Designing an antibody against regulatory protein Cro

The target is regulatory protein Cro from Gammaproteobacteria: MKISLAEYVDEVGQVKAADAIGVHQTAISKAIRVGRQIFINKLPTGEVKAVEYREFPHSKKQEHQK

The starting antibody Fv, with its heavy chain (HC) and light chain (LC) each numbered sequentially, is: VH: QVQLVQSGAEVKKPGSSVKVSCKASGGDIEILAISWVRQAPGQGLEWMGWIISFLGTTNYAQKFQGRVIITADESSNTAYMELNSLKSEDTAVYYCAKDIKYELVPVNDPDYDDGQIWGQGTMVTVSS VL: DIVLTQTPLSLPVSLGDQASISCRSSQSLLDSNGNNKLHWYLQKPGQSPKLLIYKASNRASGVPDRFSGSGSGTDFTLKISRVEAEDLGVYFCSQSLEDPPLTFGAGTKLELK

Backbone model:
């Protein structure tokens, strides 16, 4: 079952969303604020996958590409 | 390393349909943006369409709209391209490939890179 | 549709030569972010195409530095500083500026004299 990051955060809150995805809570709030296209797949096991849809190759800042 | 492995060559009659498979190994088809491109003998490359299974979206070249159906089966880790109402000019090698325009990246692995990969190609011959 | 015109269609060379292939677009390939959405592929005999250069000038992983891409807007060039036997095959430019249809040039066959 696939939903947007914003929908998932509305459902479970920022703290739980950050924990389930494996990132810091501030990364969640920033991603929503800047409009990153992030989507959540909730697996039957209760595990979640989060992926970002972007143009290839994504123009990454030098520090996070390394 | 992700690999795309396609189904074998097919010989078809005009008016029939063909369905070519493209199985991902070493990766997850769900998070791949898969394009289909064909090449008639001695000719250039022609983009047919793409699918992003995770988003449930497809996009078709206008030339193929109404004749092509691109799908993915996440349980078998396989994408499919079906071309209907075959004509002799549909004789070509059909490739699946990771799309050049868009990508899906795990949020908790921003350095993820599954590369630029093409399947080995599937020859489809349409003759009466 | 964006038309890509490659010249020459056939380029006979000797090993060790410098080679230059041109791709001209019917309209600018610069996107709103300043990226040239022009890519180069090599298709060796009996093989699927392989990406060489993306966004006009960036070498794909594993591509030797004897390959270089240049140009902007409508005029683009792929150069091979010293041709090796493994470089023989057909070179295609492609554009990803518009959603469908993505388009390809007709190809340039790099072959021995």
């Amino acid at each position: 079952m696939k939903i947007s990051l914003a929908e998932y955060v509305d459902e479970v809150g920022q703290v739980k969303a950050a924990d389930a995805i494996g990132v810091h809570q501030t990364a969640i709030s920033k991603a929503i604020r800047v409009g990153r296209q992030i989507f959540i797949n909730k697996l039957p096991t209760g595990e979640v996958k989060a992926v970002e849809y972007r143009e290839f190759p994504h123009s990454k800042k030098q520090e996070h590409q390394k | 390393q992700v690999q795309l492995v396609q189904s074998g060559a097919e010989v078809k009659k005009p008016g029939s349909s063909v369905k070519v498979s493209c199985k991902a190994s070493g990766g997850d088809i769900e998070i791949l943006a898969i394009s289909w491109v064909r090449q008639a003998p001695g000719q250039g490359l022609e983009w047919m369409g793409w699918i992003i299974s995770f988003l449930g979206t497809t996009n078709y070249a206008q030339k193929f709209q109404g004749r092509v159906i691109i799908t993915a089966d996440e349980s078998s880790n396989t994408a499919y391209m079906e071309l209907n109402s075959l004509k002799s000019e549909d004789t070509a090698v059909y490739y699946c490939a990771k799309d050049i325009k868009y990508e899906l990246v795990p949020v908790n692995d921003p350095d993820y890179d599954d590369g630029q990969i093409w399947g080995q190609g599937t020859m489809v011959t349409v003759s009466s | 549709d964006i038309v890509l015109t490659q010249t020459p269609l056939s380029l006979p060379v000797s090993l060790g030569d410098q080679a230059s292939i041109s791709c001209r677009s019917s309209q600018s390939l610069l996107d709103s972010n300043g990226n040239n959405k022009l890519h180069w592929y090599l298709q060796k005999p009996g093989q699927s195409p392989k990406l060489l250069i993306y966004k006009a000038s960036n070498r794909a992983s594993g591509v030797p530095d004897r390959f270089s891409g240049s140009g902007s807007g409508t005029d683009f060039t792929l150069k091979i500083s010293r041709v090796e036997a493994e470089d023989l095959g057909v070179y295609f430019c492609s554009q990803s500026l518009e959603d469908p249809p993505l388009t390809f040039g007709a190809g340039t066959k790099l072959e021995l004299k």

Every structure and outcome here comes from computation, with no assay behind it.

Would changing HC lysine 101 to isoleucine and HC tyrosine 112 to tryptophan hurt the binder's grip? No, predicted binding holds steady. Position 101 hydrogen-bonds to the target's Phe56 backbone to backbone, which isoleucine does just as lysine did. HC Trp112 only grazes the target's Lys60, so the starting design remains the running best.

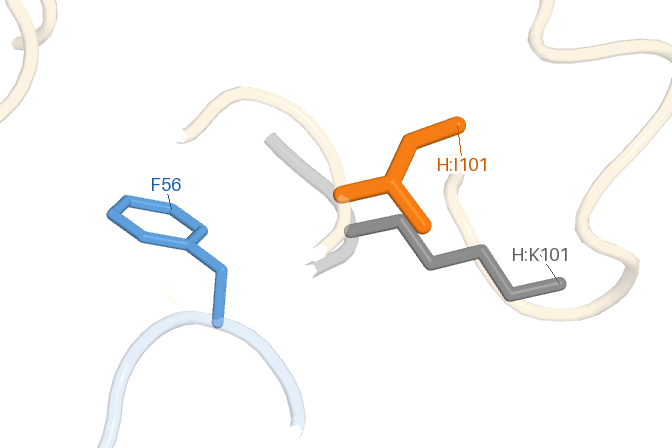
HC lysine 101 to isoleucine beside the target's Phe56, with the old side chain gray, the new one orange and the target blue. These views use one predicted model apiece and draw its polar contacts as dashes; the text counts only contacts that most of the models share.

Is pairing HC phenylalanine 54 to leucine with HC valine 105 to isoleucine expected to enhance or reduce affinity? Neither, according to the prediction. HC Leu54 still meets the target's Lys2, Asn41 and Val51 but loses Phe39. HC Ile105 keeps its backbone bond to the target's Glu52 and trades Arg54 for His58. Both sites stay hydrophobic, which may explain the tolerance. Neither substitution is kept.

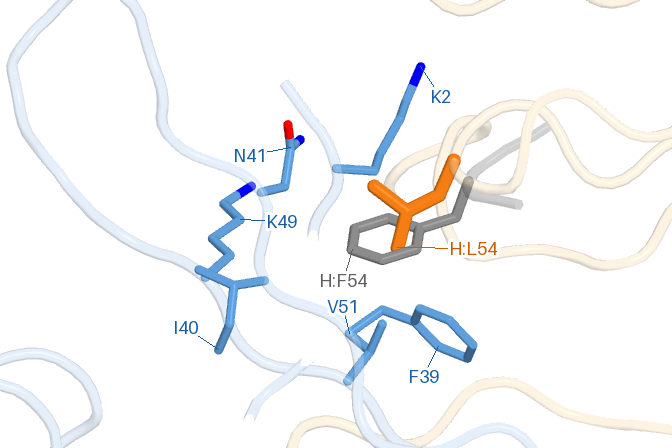
HC phenylalanine 54 to leucine, with the target's Lys2, Phe39, Asn41 and Val51.

How do HC leucine 55 to phenylalanine and HC valine 107 to tryptophan affect the bound state? It is predicted to be stabilised, and this mutant becomes the running best. HC Phe55 lies against the target's Phe39 and Tyr53, as leucine did. In the third heavy-chain binding loop, CDR-H3, Val107 touched the target's Ile21, Ile38, Ala50 and Val51. Tryptophan gives up Val51 but adds Leu5, Val23, Ala27, Ile28 and Ala31, keeping the backbone bond to Ala50. Filling this hydrophobic pocket plausibly helps, though the two substitutions share the credit.

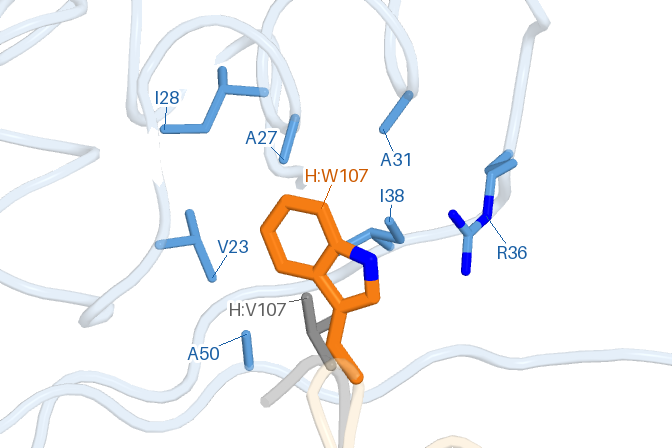
HC valine 107 to tryptophan among the target's Val23, Ala27, Ile28, Ala31, Ile38 and Ala50.

Would a mutant with HC aspartate 99 to tyrosine outcompete the running best? Yes, it is predicted to, and Tyr99 is carried forward. The aspartate had no stable contact with the target, and the tyrosine merely brushes its Phe56. So light a touch does not explain the gain, which may come from an effect on the shape of CDR-H3.

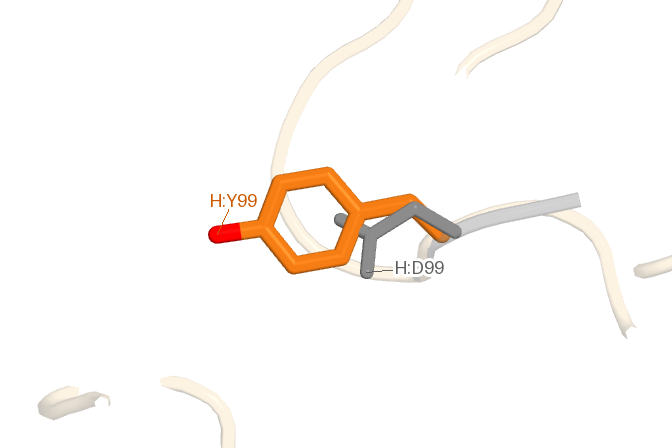
HC aspartate 99 to tyrosine, with no target residue close enough to draw.

Would HC glycine 56 to aspartate make the antibody bind less well? No, it is expected to bind about as well. Neither residue makes lasting contact with the target from this CDR-H2 position, so the added charge has no evident partner. The running best stands.

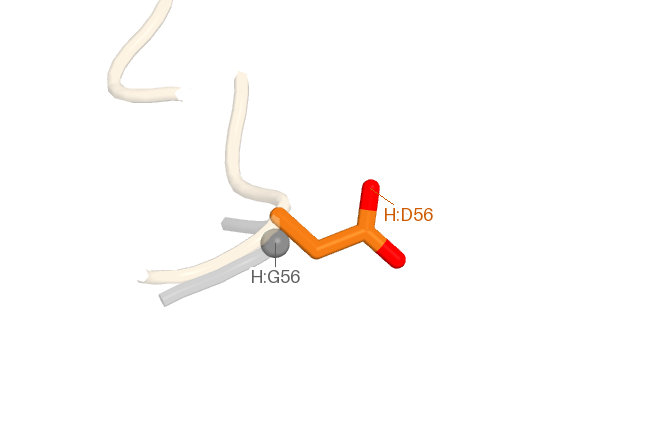
HC glycine 56 to aspartate, with no target residue within drawing range.

Does binding get worse or better when HC glycine 56 to aspartate is combined with HC aspartate 114 to serine? Most likely neither, the prediction says. Both positions stay clear of the target before and after, which fits the lack of effect, and the pair is set aside.

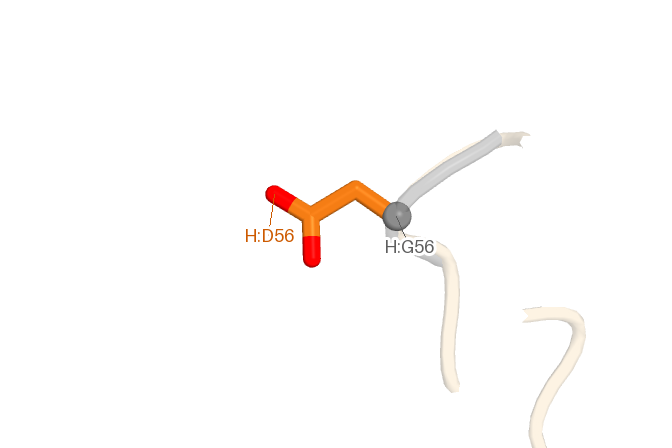
HC glycine 56 to aspartate in the double mutant, with no target residue near enough to show.

Would HC phenylalanine 55 to tyrosine loosen the binder's hold? Yes, predicted binding weakens sharply. Phenylalanine rested against both Phe39 and Tyr53 of the target, whereas tyrosine keeps only Tyr53. The sole chemical difference is a hydroxyl, which probably sits poorly on this aromatic patch and shifts the ring. HC Phe55 stays.

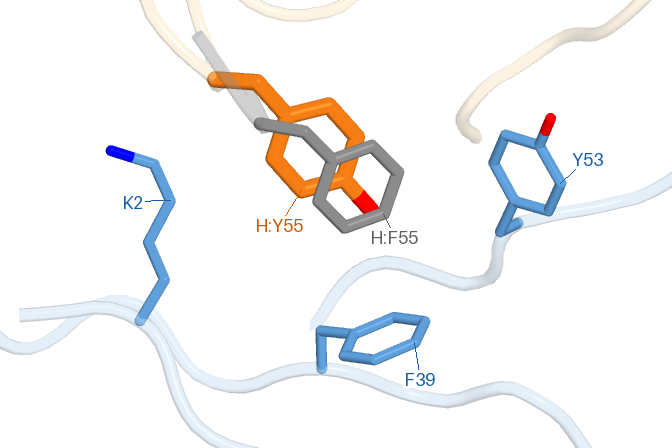
HC phenylalanine 55 to tyrosine, with the target's Lys2, Phe39 and Tyr53.

Are HC phenylalanine 55 to leucine and HC aspartate 111 to glutamate together expected to raise or lower affinity? They are expected to lower it greatly, and both are dropped. HC Leu55 still reaches the target's Phe39 and Tyr53, but may cover them less well than a flat ring. HC position 111 stays off the target. Elsewhere, HC Lys98 and Ile100 lose the target's Phe56, and Ile100 also loses Pro57, although HC Tyr99 moves onto Phe56. Either substitution could be responsible.

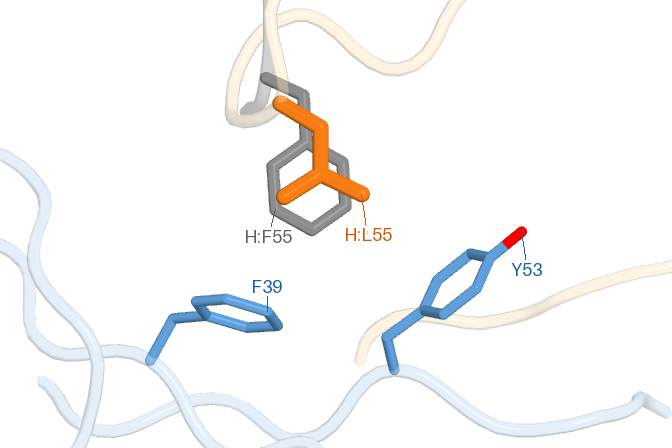
HC phenylalanine 55 to leucine beside the target's Phe39 and Tyr53.

What do HC aspartate 114 to serine and LC proline 100 to serine do to the bound state? In the model, its stability is essentially unaltered. Neither the CDR-H3 site nor the CDR-L3 site engages the target, with old or new side chains, and the running best is retained.

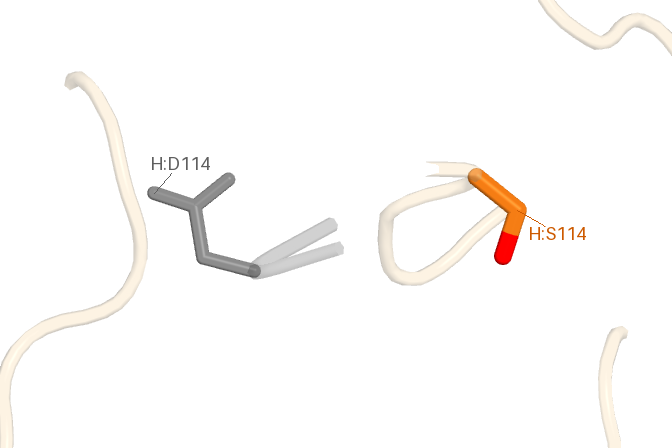
HC aspartate 114 to serine, with the old binder overlaid on the new pose and no target residue close enough to draw.

Would a mutant carrying HC valine 105 to tyrosine beat the running best to the target? No, it is predicted to lose. Tyrosine preserves valine's backbone bond to the target's Glu52 and its contact with Arg54, and even adds packing and a hydrogen bond with His64. The contacts therefore don't explain the loss. Since isoleucine was tolerated, this position may favor a compact, beta-branched residue suited to an extended backbone. HC Val105 remains.

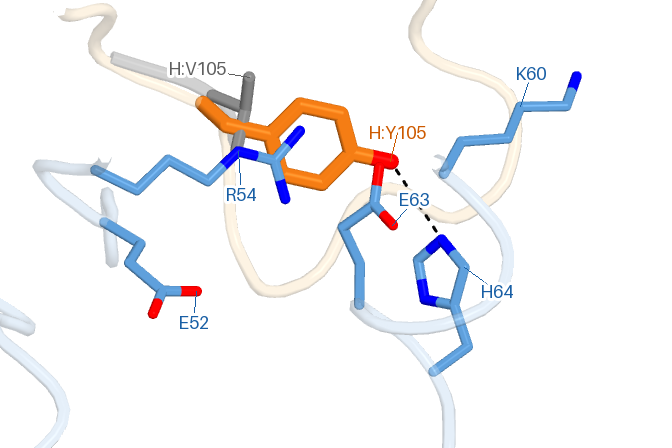
HC valine 105 to tyrosine, with the target's Glu52, Arg54 and His64.

Would a mutant with HC lysine 101 to aspartate and HC aspartate 111 to asparagine bind less well? Yes, less well by prediction, so it is discarded. The backbone bond from HC position 101 to the target's Phe56 survives, and position 111 still makes no lasting contact. However, LC Lys37 loses its salt bridge to the target's Glu55, HC Phe55 leaves its Tyr53, and HC Ile100 leaves its Phe56. A new negative charge near that glutamate could be unwelcome, but the substitution at 111 may matter too.

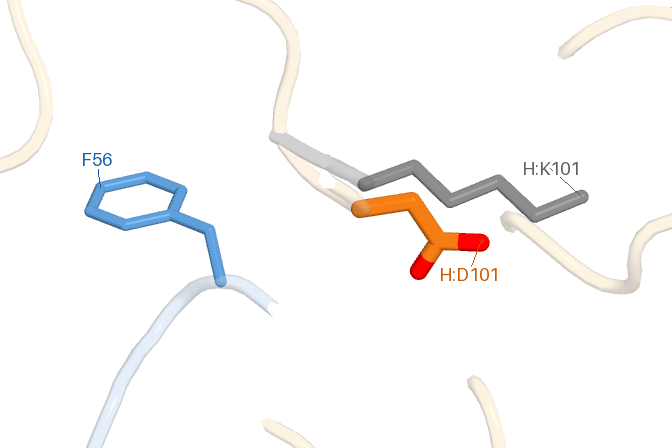
HC lysine 101 to aspartate next to the target's Phe56.

Is binding worse or better with HC glutamate 103 to isoleucine and LC tyrosine 54 to leucine? It is computed to be much worse, and neither is adopted. HC Glu103 met the target's Arg54 through a backbone bond, side-chain packing and a salt bridge. Isoleucine keeps only the backbone bond to that residue, while still touching Phe56. LC Leu54, in the framework, contacts the target's Pro57 as tyrosine did. The missing charge pair is a likely cause, though the LC substitution may contribute.

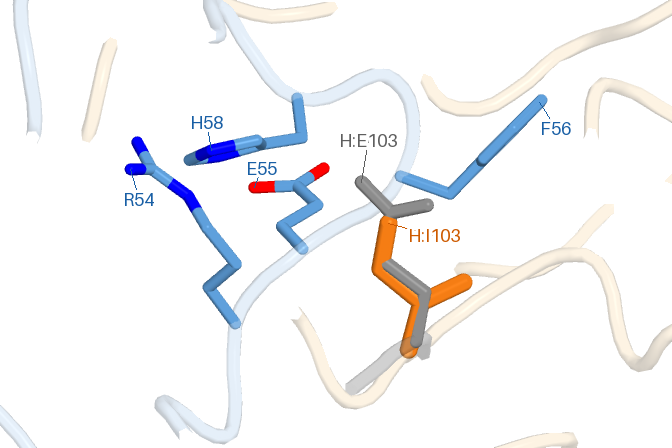
HC glutamate 103 to isoleucine, with the target's Arg54, Glu55, Phe56 and His58.

Would HC tyrosine 99 to tryptophan plus HC glutamate 103 to tyrosine hurt the grip? Yes, predicted binding falls steeply, leaving the running best in place. HC Trp99 only skims the target's Tyr53 and Phe56. HC Tyr103 gains a hydrogen bond to the target's His58 but forfeits the salt bridge to Arg54, and HC Ile100 and LC Lys55 lose contacts with its Pro57. Again a large loss accompanies removal of the glutamate, though again it is not the only change.

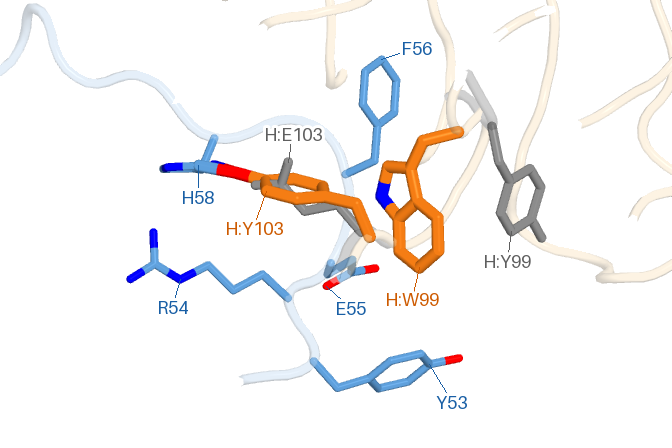
HC tyrosine 99 to tryptophan and HC glutamate 103 to tyrosine, with the target's Tyr53, Arg54, Phe56 and His58.

Should HC tyrosine 99 to aspartate with HC tryptophan 107 to isoleucine enhance or reduce affinity? The expected effect is a large reduction, and the mutant is passed over. HC Ile107 touches the target's Ile38, Ala50, Val51 and Glu52 but misses Leu5, Ile21, Val23, Ala27, Ile28 and Ala31, leaving much of the pocket unfilled. HC Asp99 grazes the target's Phe56 as tyrosine did, yet it undoes an earlier gain, so both substitutions probably cost something.

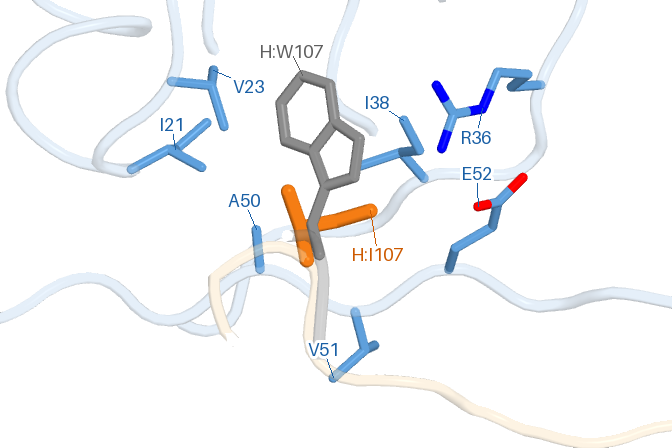
HC tryptophan 107 to isoleucine, with the target's Ile21, Val23, Ile38, Ala50, Val51 and Glu52.

How does the bound state respond to HC tryptophan 107 to valine and HC aspartate 111 to glutamate? It is predicted to be destabilised, so HC Trp107 and Asp111 stay. Valine retains the backbone bond to the target's Ala50 but retreats to its original contacts with Ile21, Ile38, Ala50 and Val51. This fits a pocket that rewards bulk. HC Glu111 does not engage the target, but an indirect effect cannot be excluded.

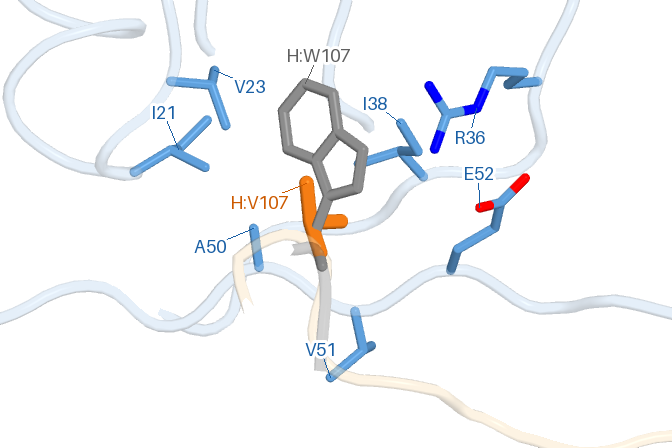
HC tryptophan 107 to valine, with the target's Ile21, Val23, Ile38, Ala50 and Val51.

Would a mutant with HC aspartate 114 to serine and HC glycine 115 to serine outcompete the running best? Yes, the prediction favors it, and it becomes the new running best. HC Ser114 now brushes the target's Arg54 and Phe56, while HC Ser115 grazes Phe56 as glycine did. These faint contacts hardly explain the gain. Serine at 114 made no clear difference in two earlier pairings, so replacing the flexible glycine may steady the loop, alone or together with its neighbour.

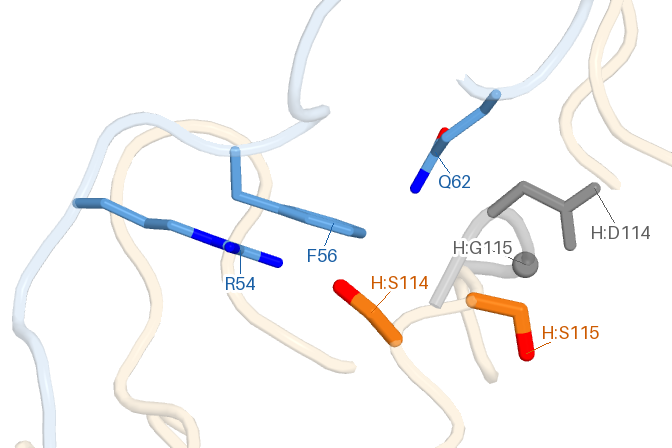
HC aspartate 114 to serine and HC glycine 115 to serine near the target's Arg54, Phe56 and Gln62, with the old binder overlaid on the new pose.

Would HC glutamate 103 to tyrosine on its own bind less well than the running best? Yes, it is predicted to bind far less well, and the glutamate stays. Tyrosine lies against the target's Arg54, Glu55, Phe56 and His58 and hydrogen-bonds to the His58 backbone, but the salt bridge to Arg54 is gone. LC Lys55 also loses its salt bridge to the target's Glu55. This single substitution suggests that extra packing cannot replace the charge pairing here.

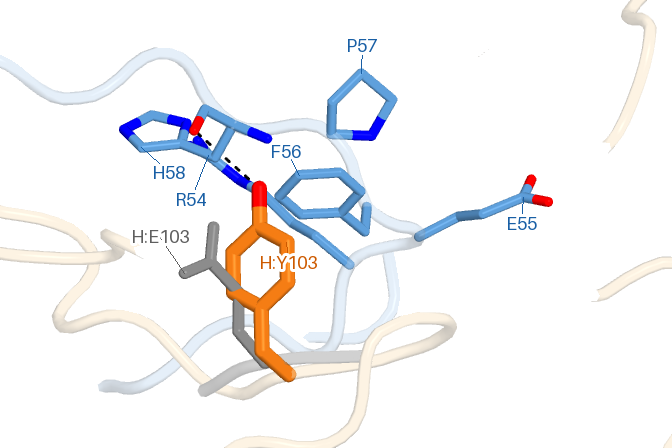
HC glutamate 103 to tyrosine, with the target's Arg54, Glu55, Phe56, Pro57 and His58.

The best design overall carries HC Phe55, Tyr99, Trp107, Ser114 and Ser115. It is predicted to bind far better than the start, with a confidently modelled interface.

Its sequence is: VH: QVQLVQSGAEVKKPGSSVKVSCKASGGDIEILAISWVRQAPGQGLEWMGWIISFFGTTNYAQKFQGRVIITADESSNTAYMELNSLKSEDTAVYYCAKYIKYELVPWNDPDYDSSQIWGQGTMVTVSS VL: DIVLTQTPLSLPVSLGDQASISCRSSQSLLDSNGNNKLHWYLQKPGQSPKLLIYKASNRASGVPDRFSGSGSGTDFTLKISRVEAEDLGVYFCSQSLEDPPLTFGAGTKLELK

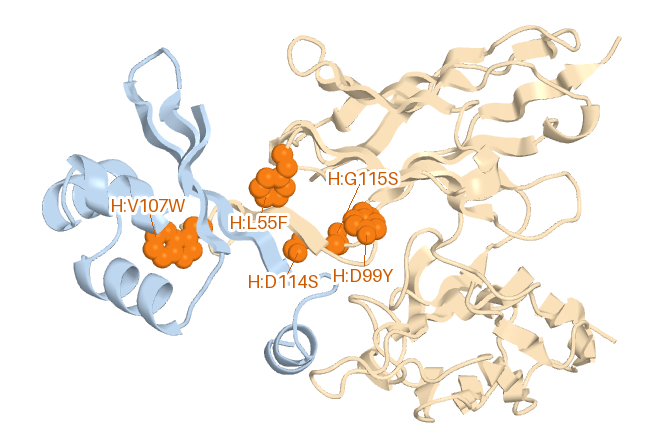
The final complex, with the target pale blue, the binder pale orange and side chains that differ from the start as orange spheres.

Against Cro, the predictions favor an extended CDR-H3 whose backbone, at HC positions 101, 103, 105 and 107, pairs with the target's Phe56, Arg54, Glu52 and Ala50. On that scaffold they favor tryptophan at HC 107 for the hydrophobic pocket, glutamate at HC 103 for the target's Arg54, and a compact branched residue at HC 105. The target's Phe39 and Tyr53 suit phenylalanine at HC 55, with a hydrophobic neighbour at HC 54. LC Lys37 and Lys55 pair with the target's Glu55, and HC Glu30 with its Lys2. Tyrosine at HC 99 and the serine pair at HC 114 and 115 also help, for less evident reasons.

The predictions argue against a hydroxyl on the HC 55 ring, tyrosine at HC 105, an uncharged residue at HC 103 and smaller side chains at HC 107. Aspartate at HC 101 and changes to HC Asp111 also merit caution, although neither was tested alone.